The target was a bacterial DUF4143 domain-containing protein, possibly a single domain of it.

Target sequence: MDYASAEIDLILEFHGNEKWAIEIKHSSSPKISKGFYIASADIKPHQMFVVYSGSDQFSMGNDIKAISLMGLMHKIIEMDKD

Starting antibody Fv, with VH and VL each numbered sequentially: VH: EVQLQESGPSLVKPSQTLSLTCSVTGDSITLEDWSWIRKFPGNKLEYMGYIDSDGGTTYHPSLKSRISITRDTSKNQYYLQLNSVTTEDTATYYCASYDGDVWGAGTTVTVSS VL: DIVLTQSPATLSVTPGDSVSLSCRASQSVDLQLHWYQQKSHESPRLLIKYASTRDSGIPSRFSGSGSGTDFTLSINSVETEDFGMYFCQQSQTDPDTFGGGTKLEIK

Structure prediction before any mutation:
């Protein structure tokens, strides 16, 4: 039974009701949990990311992007600029 | 460098339990997701299941009633237990990182009387 | 379970030939389709992840394409070390499943 993650690890909200849903993996394996998928269907985020320990950024399909912590932080800084 | 090594019996009798160990070096098993995969005679691969970094498990539905994947973080090992084996469980068993980037060498297990 | 159908079952080529291997899924797997190589007496080796992203250290002659249900692994100018089995694997829907494989052999 693998229902341990029925929630999203992190939700970021920006101006204009822009929401990012983020799964945080401690590993270099950017697999998305079933709980993340279920919760995301309810929240309908504008962007979905898996933050993992690898350095590459790429699409995982299903509108989910794998990204490094530094890559995500850079994107957050870009969103916060006015 | 992450390395994986399977260990366990090469011969198991029908109705017994198959137990395999994967020893991981070069990384902590709590930082990765880890899989068991087997290759049958005839080159058919089956994804048996995996254990994630939080200790959660996902199993192939056809094996769910008799499979268990566990880990011992102090030994940096994770384990496969397959109950009630039959000759149809004869295969080469691999441990691997979930993303498929690192594999053990594989261990061949024969189920026979 | 999602069934992955690989074709052809066997592909006989001469080194230097370019080839394409097909993997078709029984339902959409979006981009969650991965390609492995397995040579005799070796463990599987990840080549392509998420349909088109080469794994680290994989030669550029290997490339992947497709999405949804139809996927292709291409090998430009096959080298002698490329002969062996090739498998696709999907991770969209549990259980993860593998295709039946394509054997790439010397003509």

Every structure and every change in binding here came from computational prediction, and none was measured.

We begin with VL D30H. In the starting design, our baseline, Asp30 of CDR-L1 lay against the target's Gly61 and Asn62 and hydrogen-bonded to the Asn62 backbone. Should D30H be adopted, the prediction ran, the target would be held far more weakly. The variant could not be placed reliably, so its contacts were unknown. Perhaps a bulkier ring could not reproduce the aspartate's backbone bond.

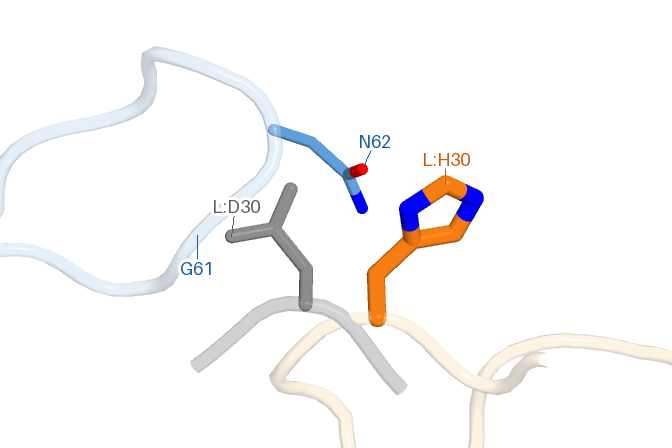
VL D30H beside the target's Gly61 and Asn62, with the old side chain in gray, the new one in orange and target residues in blue. Each close-up shows one of several predicted models, with close polar atoms joined by dashes; the description keeps to bonds found in a majority of the models.

Next came VH L31H, in CDR-H1, where the leucine rested on the target's His26. According to the prediction, this variant bound about as well as the baseline. The histidine only grazed His26, while neighboring VH Glu32 gained a hydrogen bond to the target's Ser27. The changes may have offset each other, and the leucine stayed.

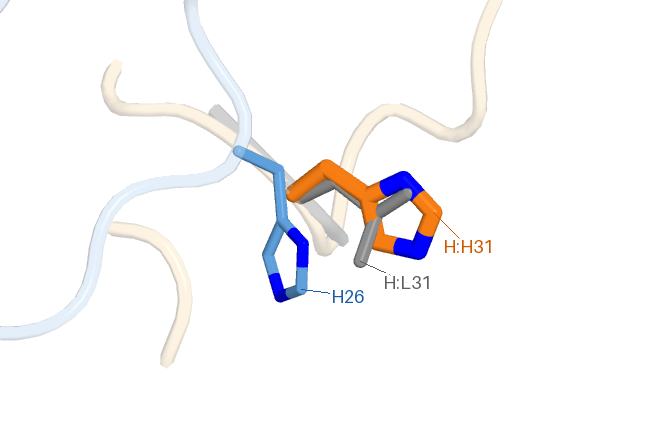
VH L31H near the target's His26, with the old binder laid onto the new pose.

VH L31V shortened that same leucine on His26. Introducing it left the predicted affinity about where it was. Valine still lay against His26, so the leucine's extra length seemed to matter little. The baseline stood.

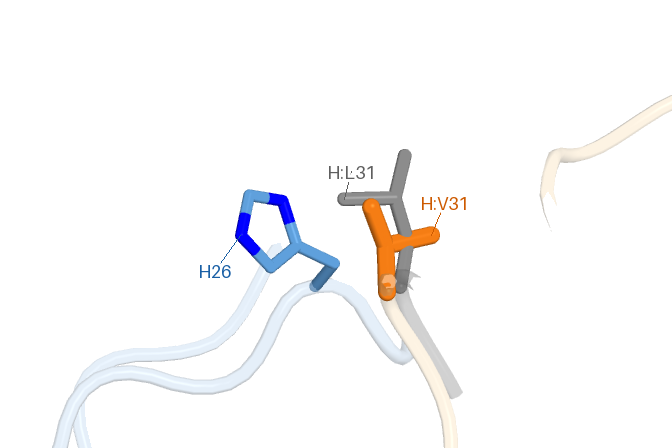
VH L31V near the target's His26, with the old binder laid onto the new pose.

In CDR-L3, VL S91T replaced a serine that just brushed the target's Lys31. When it was introduced, modelled binding held roughly steady. Threonine made no lasting contact with the target, and so faint a touch had probably been worth little. We kept the serine.

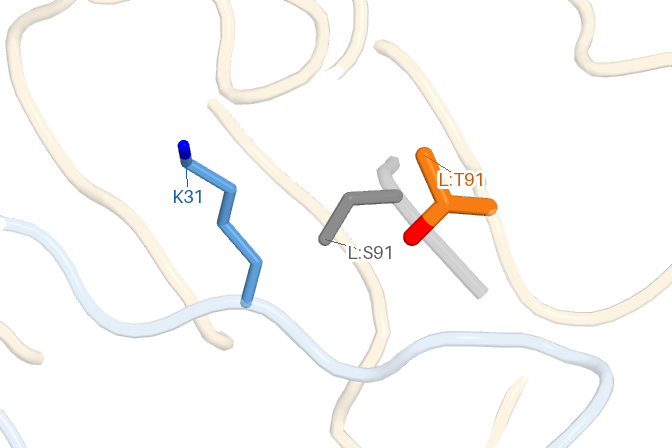
VL S91T with the target's Lys31.

VL Y50R took us to CDR-L2, where the tyrosine sat against Phe58 and Met60 on a strand of the target. The predicted effect on affinity was severely detrimental, and the tyrosine remained. No dependable pose emerged for the variant. A reasonable inference is that these nonpolar side chains suited a flat aromatic ring much better than a flexible, charged arginine.

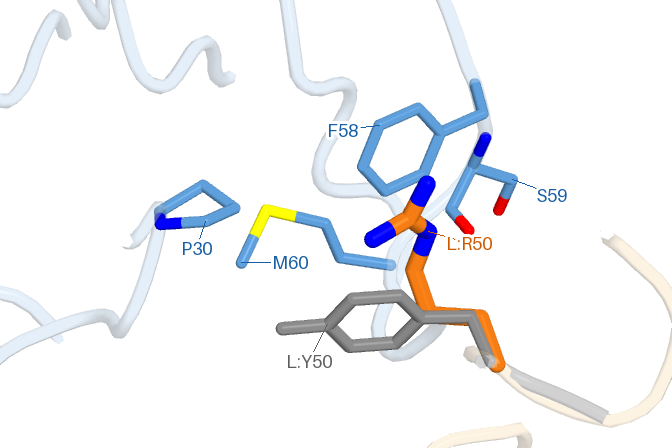
VL Y50R with the target's Pro30, Phe58, Ser59 and Met60, the variant laid onto the earlier design's pose.

VH D54S changed a CDR-H2 aspartate that had no regular contact with the target. Here the computed verdict was neutral. Serine found no partner either, and although VH Glu32 slipped off the target's Ser27, that had no evident cost. The position seemed to lie outside the working interface, and the baseline was unchanged.

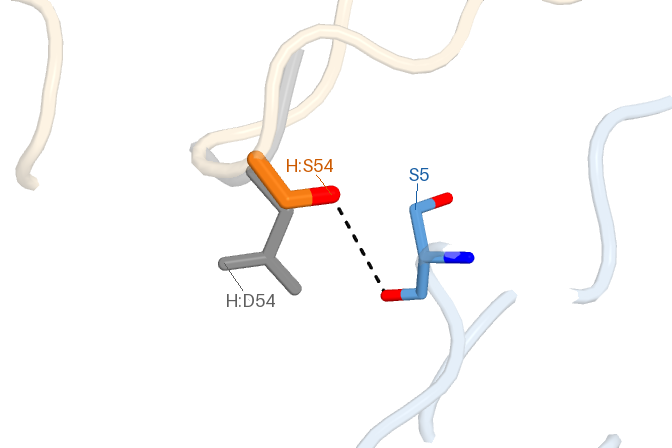
VH D54S and the target's Ser5, with the old binder laid onto the new pose.

Back in CDR-L3, VL Q92T replaced a glutamine that hydrogen-bonded to the target's Asn62. With this substitution, the target was expected to be held more weakly, so it was dropped. Threonine made no sustained contact. VL Asp30 also stopped packing against Asn62, and VL Gln32 lost its hydrogen bond to the target's Met60 backbone. Glutamine's longer reach probably helped steady this whole polar cluster.

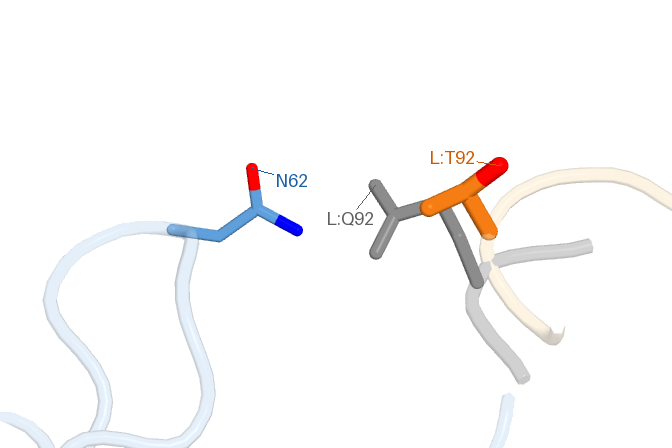
VL Q92T with the target's Asn62.

VH E32H concerned the CDR-H1 glutamate lying against the target's Ser27. According to the prediction, the variant bound much like the baseline. Histidine leaned on the target's His26 instead, and VL Tyr50 picked up contact with the target's Pro30. One modest contact had apparently been traded for another, and the glutamate stayed.

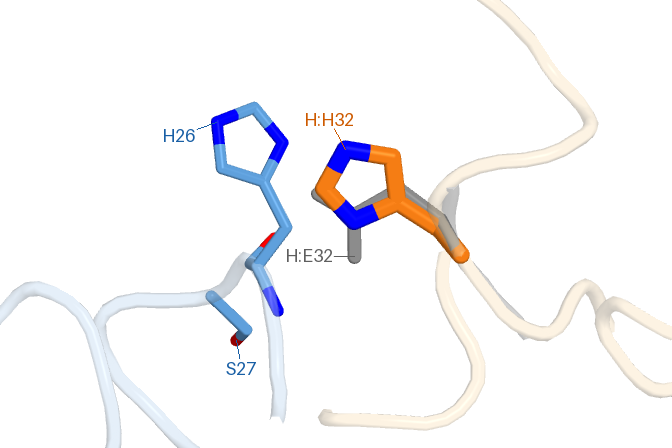
VH E32H with the target's His26 and Ser27, the old binder laid onto the new pose.

In CDR-H3, VH D99L replaced an aspartate that rested on the target's Ser29. Introducing it raised the predicted affinity, and this variant became the baseline. Leucine still lay on Ser29, but new contacts appeared elsewhere. VH Asp33 packed against the target's Lys31, VH Thr58 hydrogen-bonded to its Lys34, and VH Asp101 to Ser29. Burying a charge without a partner is costly, so a nonpolar residue of similar shape may have let the loop settle more comfortably.

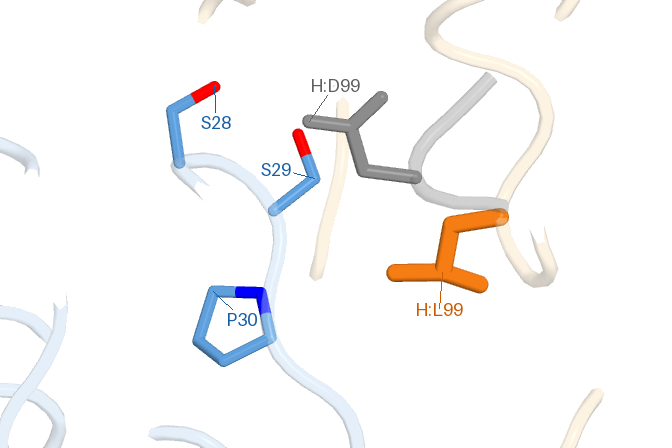
VH D99L with the target's Ser28, Ser29 and Pro30.

Next door, VH Y98A cut back a tyrosine that lay against the target's Lys31. When it was introduced into the new baseline, modelled binding improved, and we carried it forward along with Leu99. Alanine still touched Lys31, and VL Asp96 now formed a salt bridge with that lysine. The contacts just gained by VH Asp33, Thr58 and Asp101 disappeared. Removing the ring plausibly gave the lysine room to reach a charged partner, which outweighed those losses.

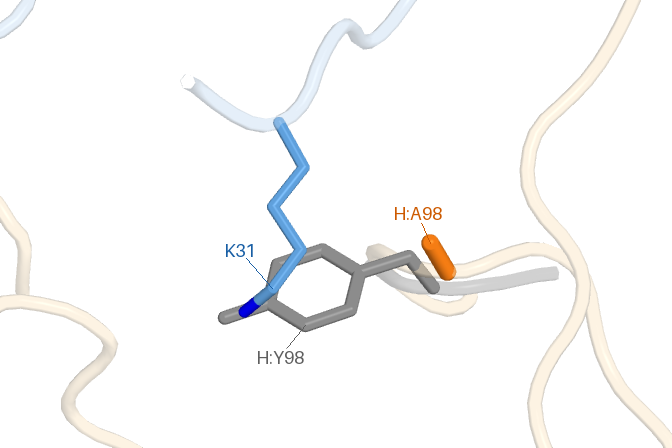
VH Y98A with the target's Lys31.

VH E32Q removed the charge from the glutamate, which by now rested on both His26 and Ser27 of the target. Essentially no effect on affinity was expected. Glutamine only skimmed those residues. Together with the histidine result, this suggested that neither charge nor close packing mattered much here, and the baseline stood.

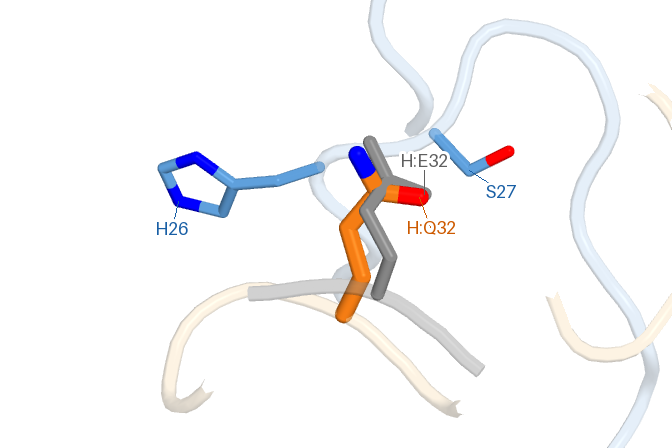
VH E32Q with the target's His26 and Ser27.

VL K49S altered a framework residue. This lysine hydrogen-bonded to the target's Ser28 backbone and to Ser29, and lay against Ser29 and Phe58. The computed verdict was unfavorable, so the lysine stayed. Serine kept only a faint touch on Ser29. It was presumably too short to do both of the lysine's jobs, packing with a long hydrocarbon stem and donating hydrogen bonds from the tip.

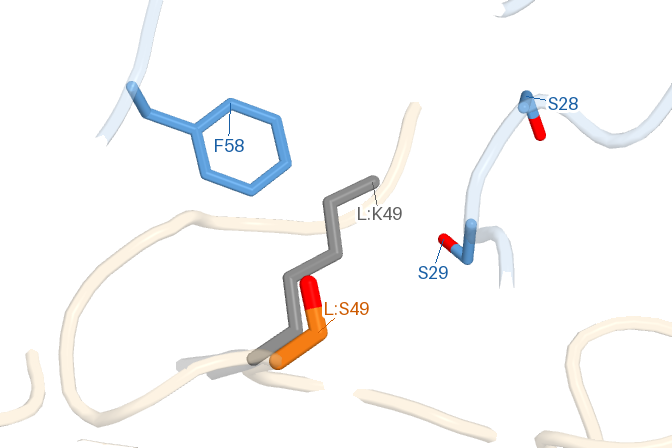
VL K49S with the target's Ser28, Ser29 and Phe58.

VH L31S returned us to the leucine on the target's His26. Were it adopted, the target was predicted to be held about equally tightly. Serine maintained the contact, while VH Glu32 and VH Asp101 gained hydrogen bonds to the target's Ser27 and Ser28, respectively. Those bonds brought no clear benefit, and the position looked indifferent to both size and polarity. We kept the leucine.

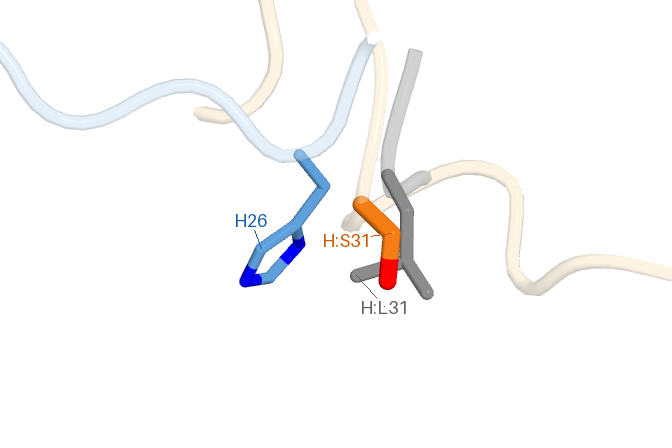
VH L31S with the target's His26.

VH L99D put the original aspartate back in place of the leucine on the target's Ser29, now with Ala98 beside it. According to the prediction, this variant bound worse than the baseline, so Leu99 was retained. Aspartate still lay on Ser29, but VL Gln32 lost a hydrogen bond to the target's Tyr37. Leucine was thus preferred with either neighbor, consistent with a charge being unwelcome here.

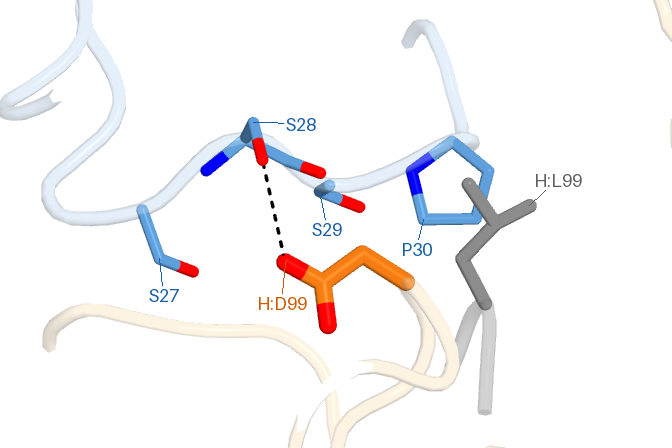
VH L99D with the target's Ser27, Ser28, Ser29 and Pro30.

In CDR-L2, VL T53V swapped a threonine resting on the target's Phe58 for a nonpolar residue of similar shape. Introducing it left the computed affinity nearly unchanged. Valine met Phe58 too, suggesting that the hydroxyl neither helped nor hindered. The threonine stayed.

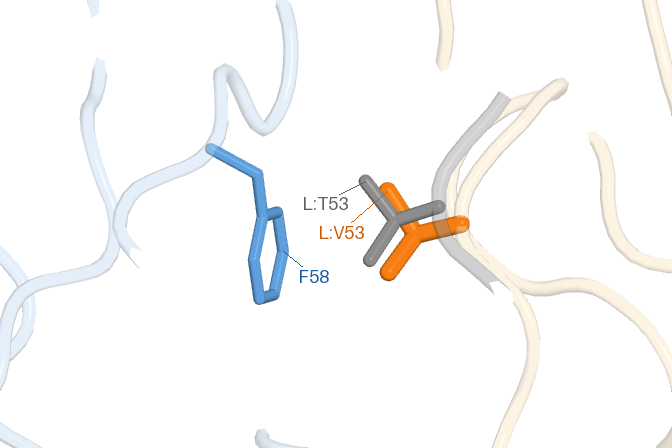
VL T53V with the target's Phe58.

VL T53I put a larger side chain in place of that threonine on Phe58. When it was introduced, predicted binding held about level. Isoleucine also lay against the ring, but its extra carbon apparently added nothing useful, and the baseline stood.

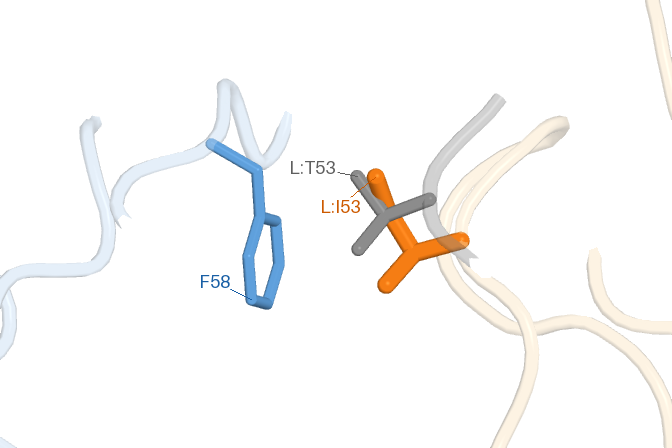
VL T53I with the target's Phe58.

VL T53A instead shrank the threonine touching Phe58. The expected effect on affinity was negligible, and the substitution was not kept. Even alanine reached the ring, so this contact seemed to make few demands on the side chain.

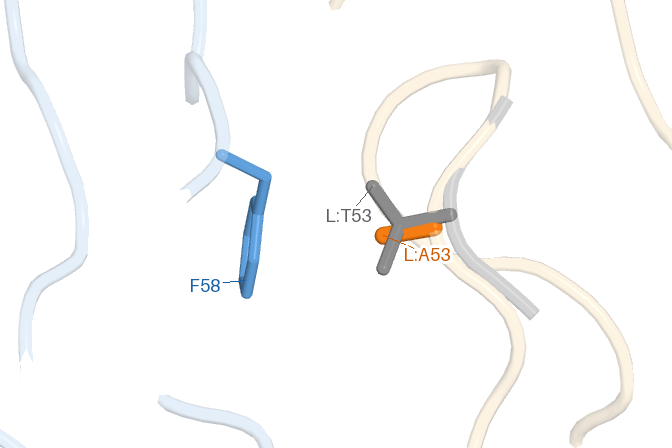
VL T53A with the target's Phe58.

The best design overall therefore carried VH Y98A/D99L. It had a confidently modelled interface and was predicted to bind far better than the starting antibody.

Final sequence: VH: EVQLQESGPSLVKPSQTLSLTCSVTGDSITLEDWSWIRKFPGNKLEYMGYIDSDGGTTYHPSLKSRISITRDTSKNQYYLQLNSVTTEDTATYYCASALGDVWGAGTTVTVSS VL: DIVLTQSPATLSVTPGDSVSLSCRASQSVDLQLHWYQQKSHESPRLLIKYASTRDSGIPSRFSGSGSGTDFTLSINSVETEDFGMYFCQQSQTDPDTFGGGTKLEIK

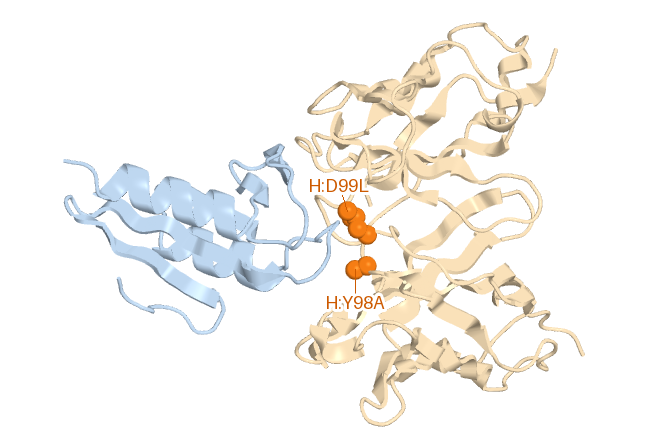
The whole final complex, with the target in pale blue, the binder in pale orange and the side chains that differ from the start as orange spheres.

So what did this target want? Along its stretch from Phe58 to Asn62, the predictions favored keeping the light chain as it was. That meant an aromatic VL Tyr50 against Phe58 and Met60, a compact VL Asp30 bonding to the Asn62 backbone, and a VL Gln92 long enough to reach Asn62. They also favored the long framework residue VL Lys49, spanning Ser28, Ser29 and Phe58. Each was tested against just one alternative, so other replacements remained open.

In CDR-H3, the predictions favored a small residue at VH 98, apparently letting the target's Lys31 pair with VL Asp96, and a nonpolar leucine at VH 99 over Ser29. The final model also paired VH Asp33 with the target's Lys25 and VL Asp94 with its Lys34, although none of these three aspartates was varied. VH 31, 32 and 54 and VL 53 and 91 tolerated the substitutions tried but offered no clear gain.

Above all, the predictions argued against arginine at VL 50 and histidine at VL 30, and also against shortening VL 49 or VL 92, a bulky ring at VH 98 and a negative charge at VH 99. They favored acidic side chains where a target lysine could meet them, and a nonpolar one where VH 99 covered the serine-rich loop.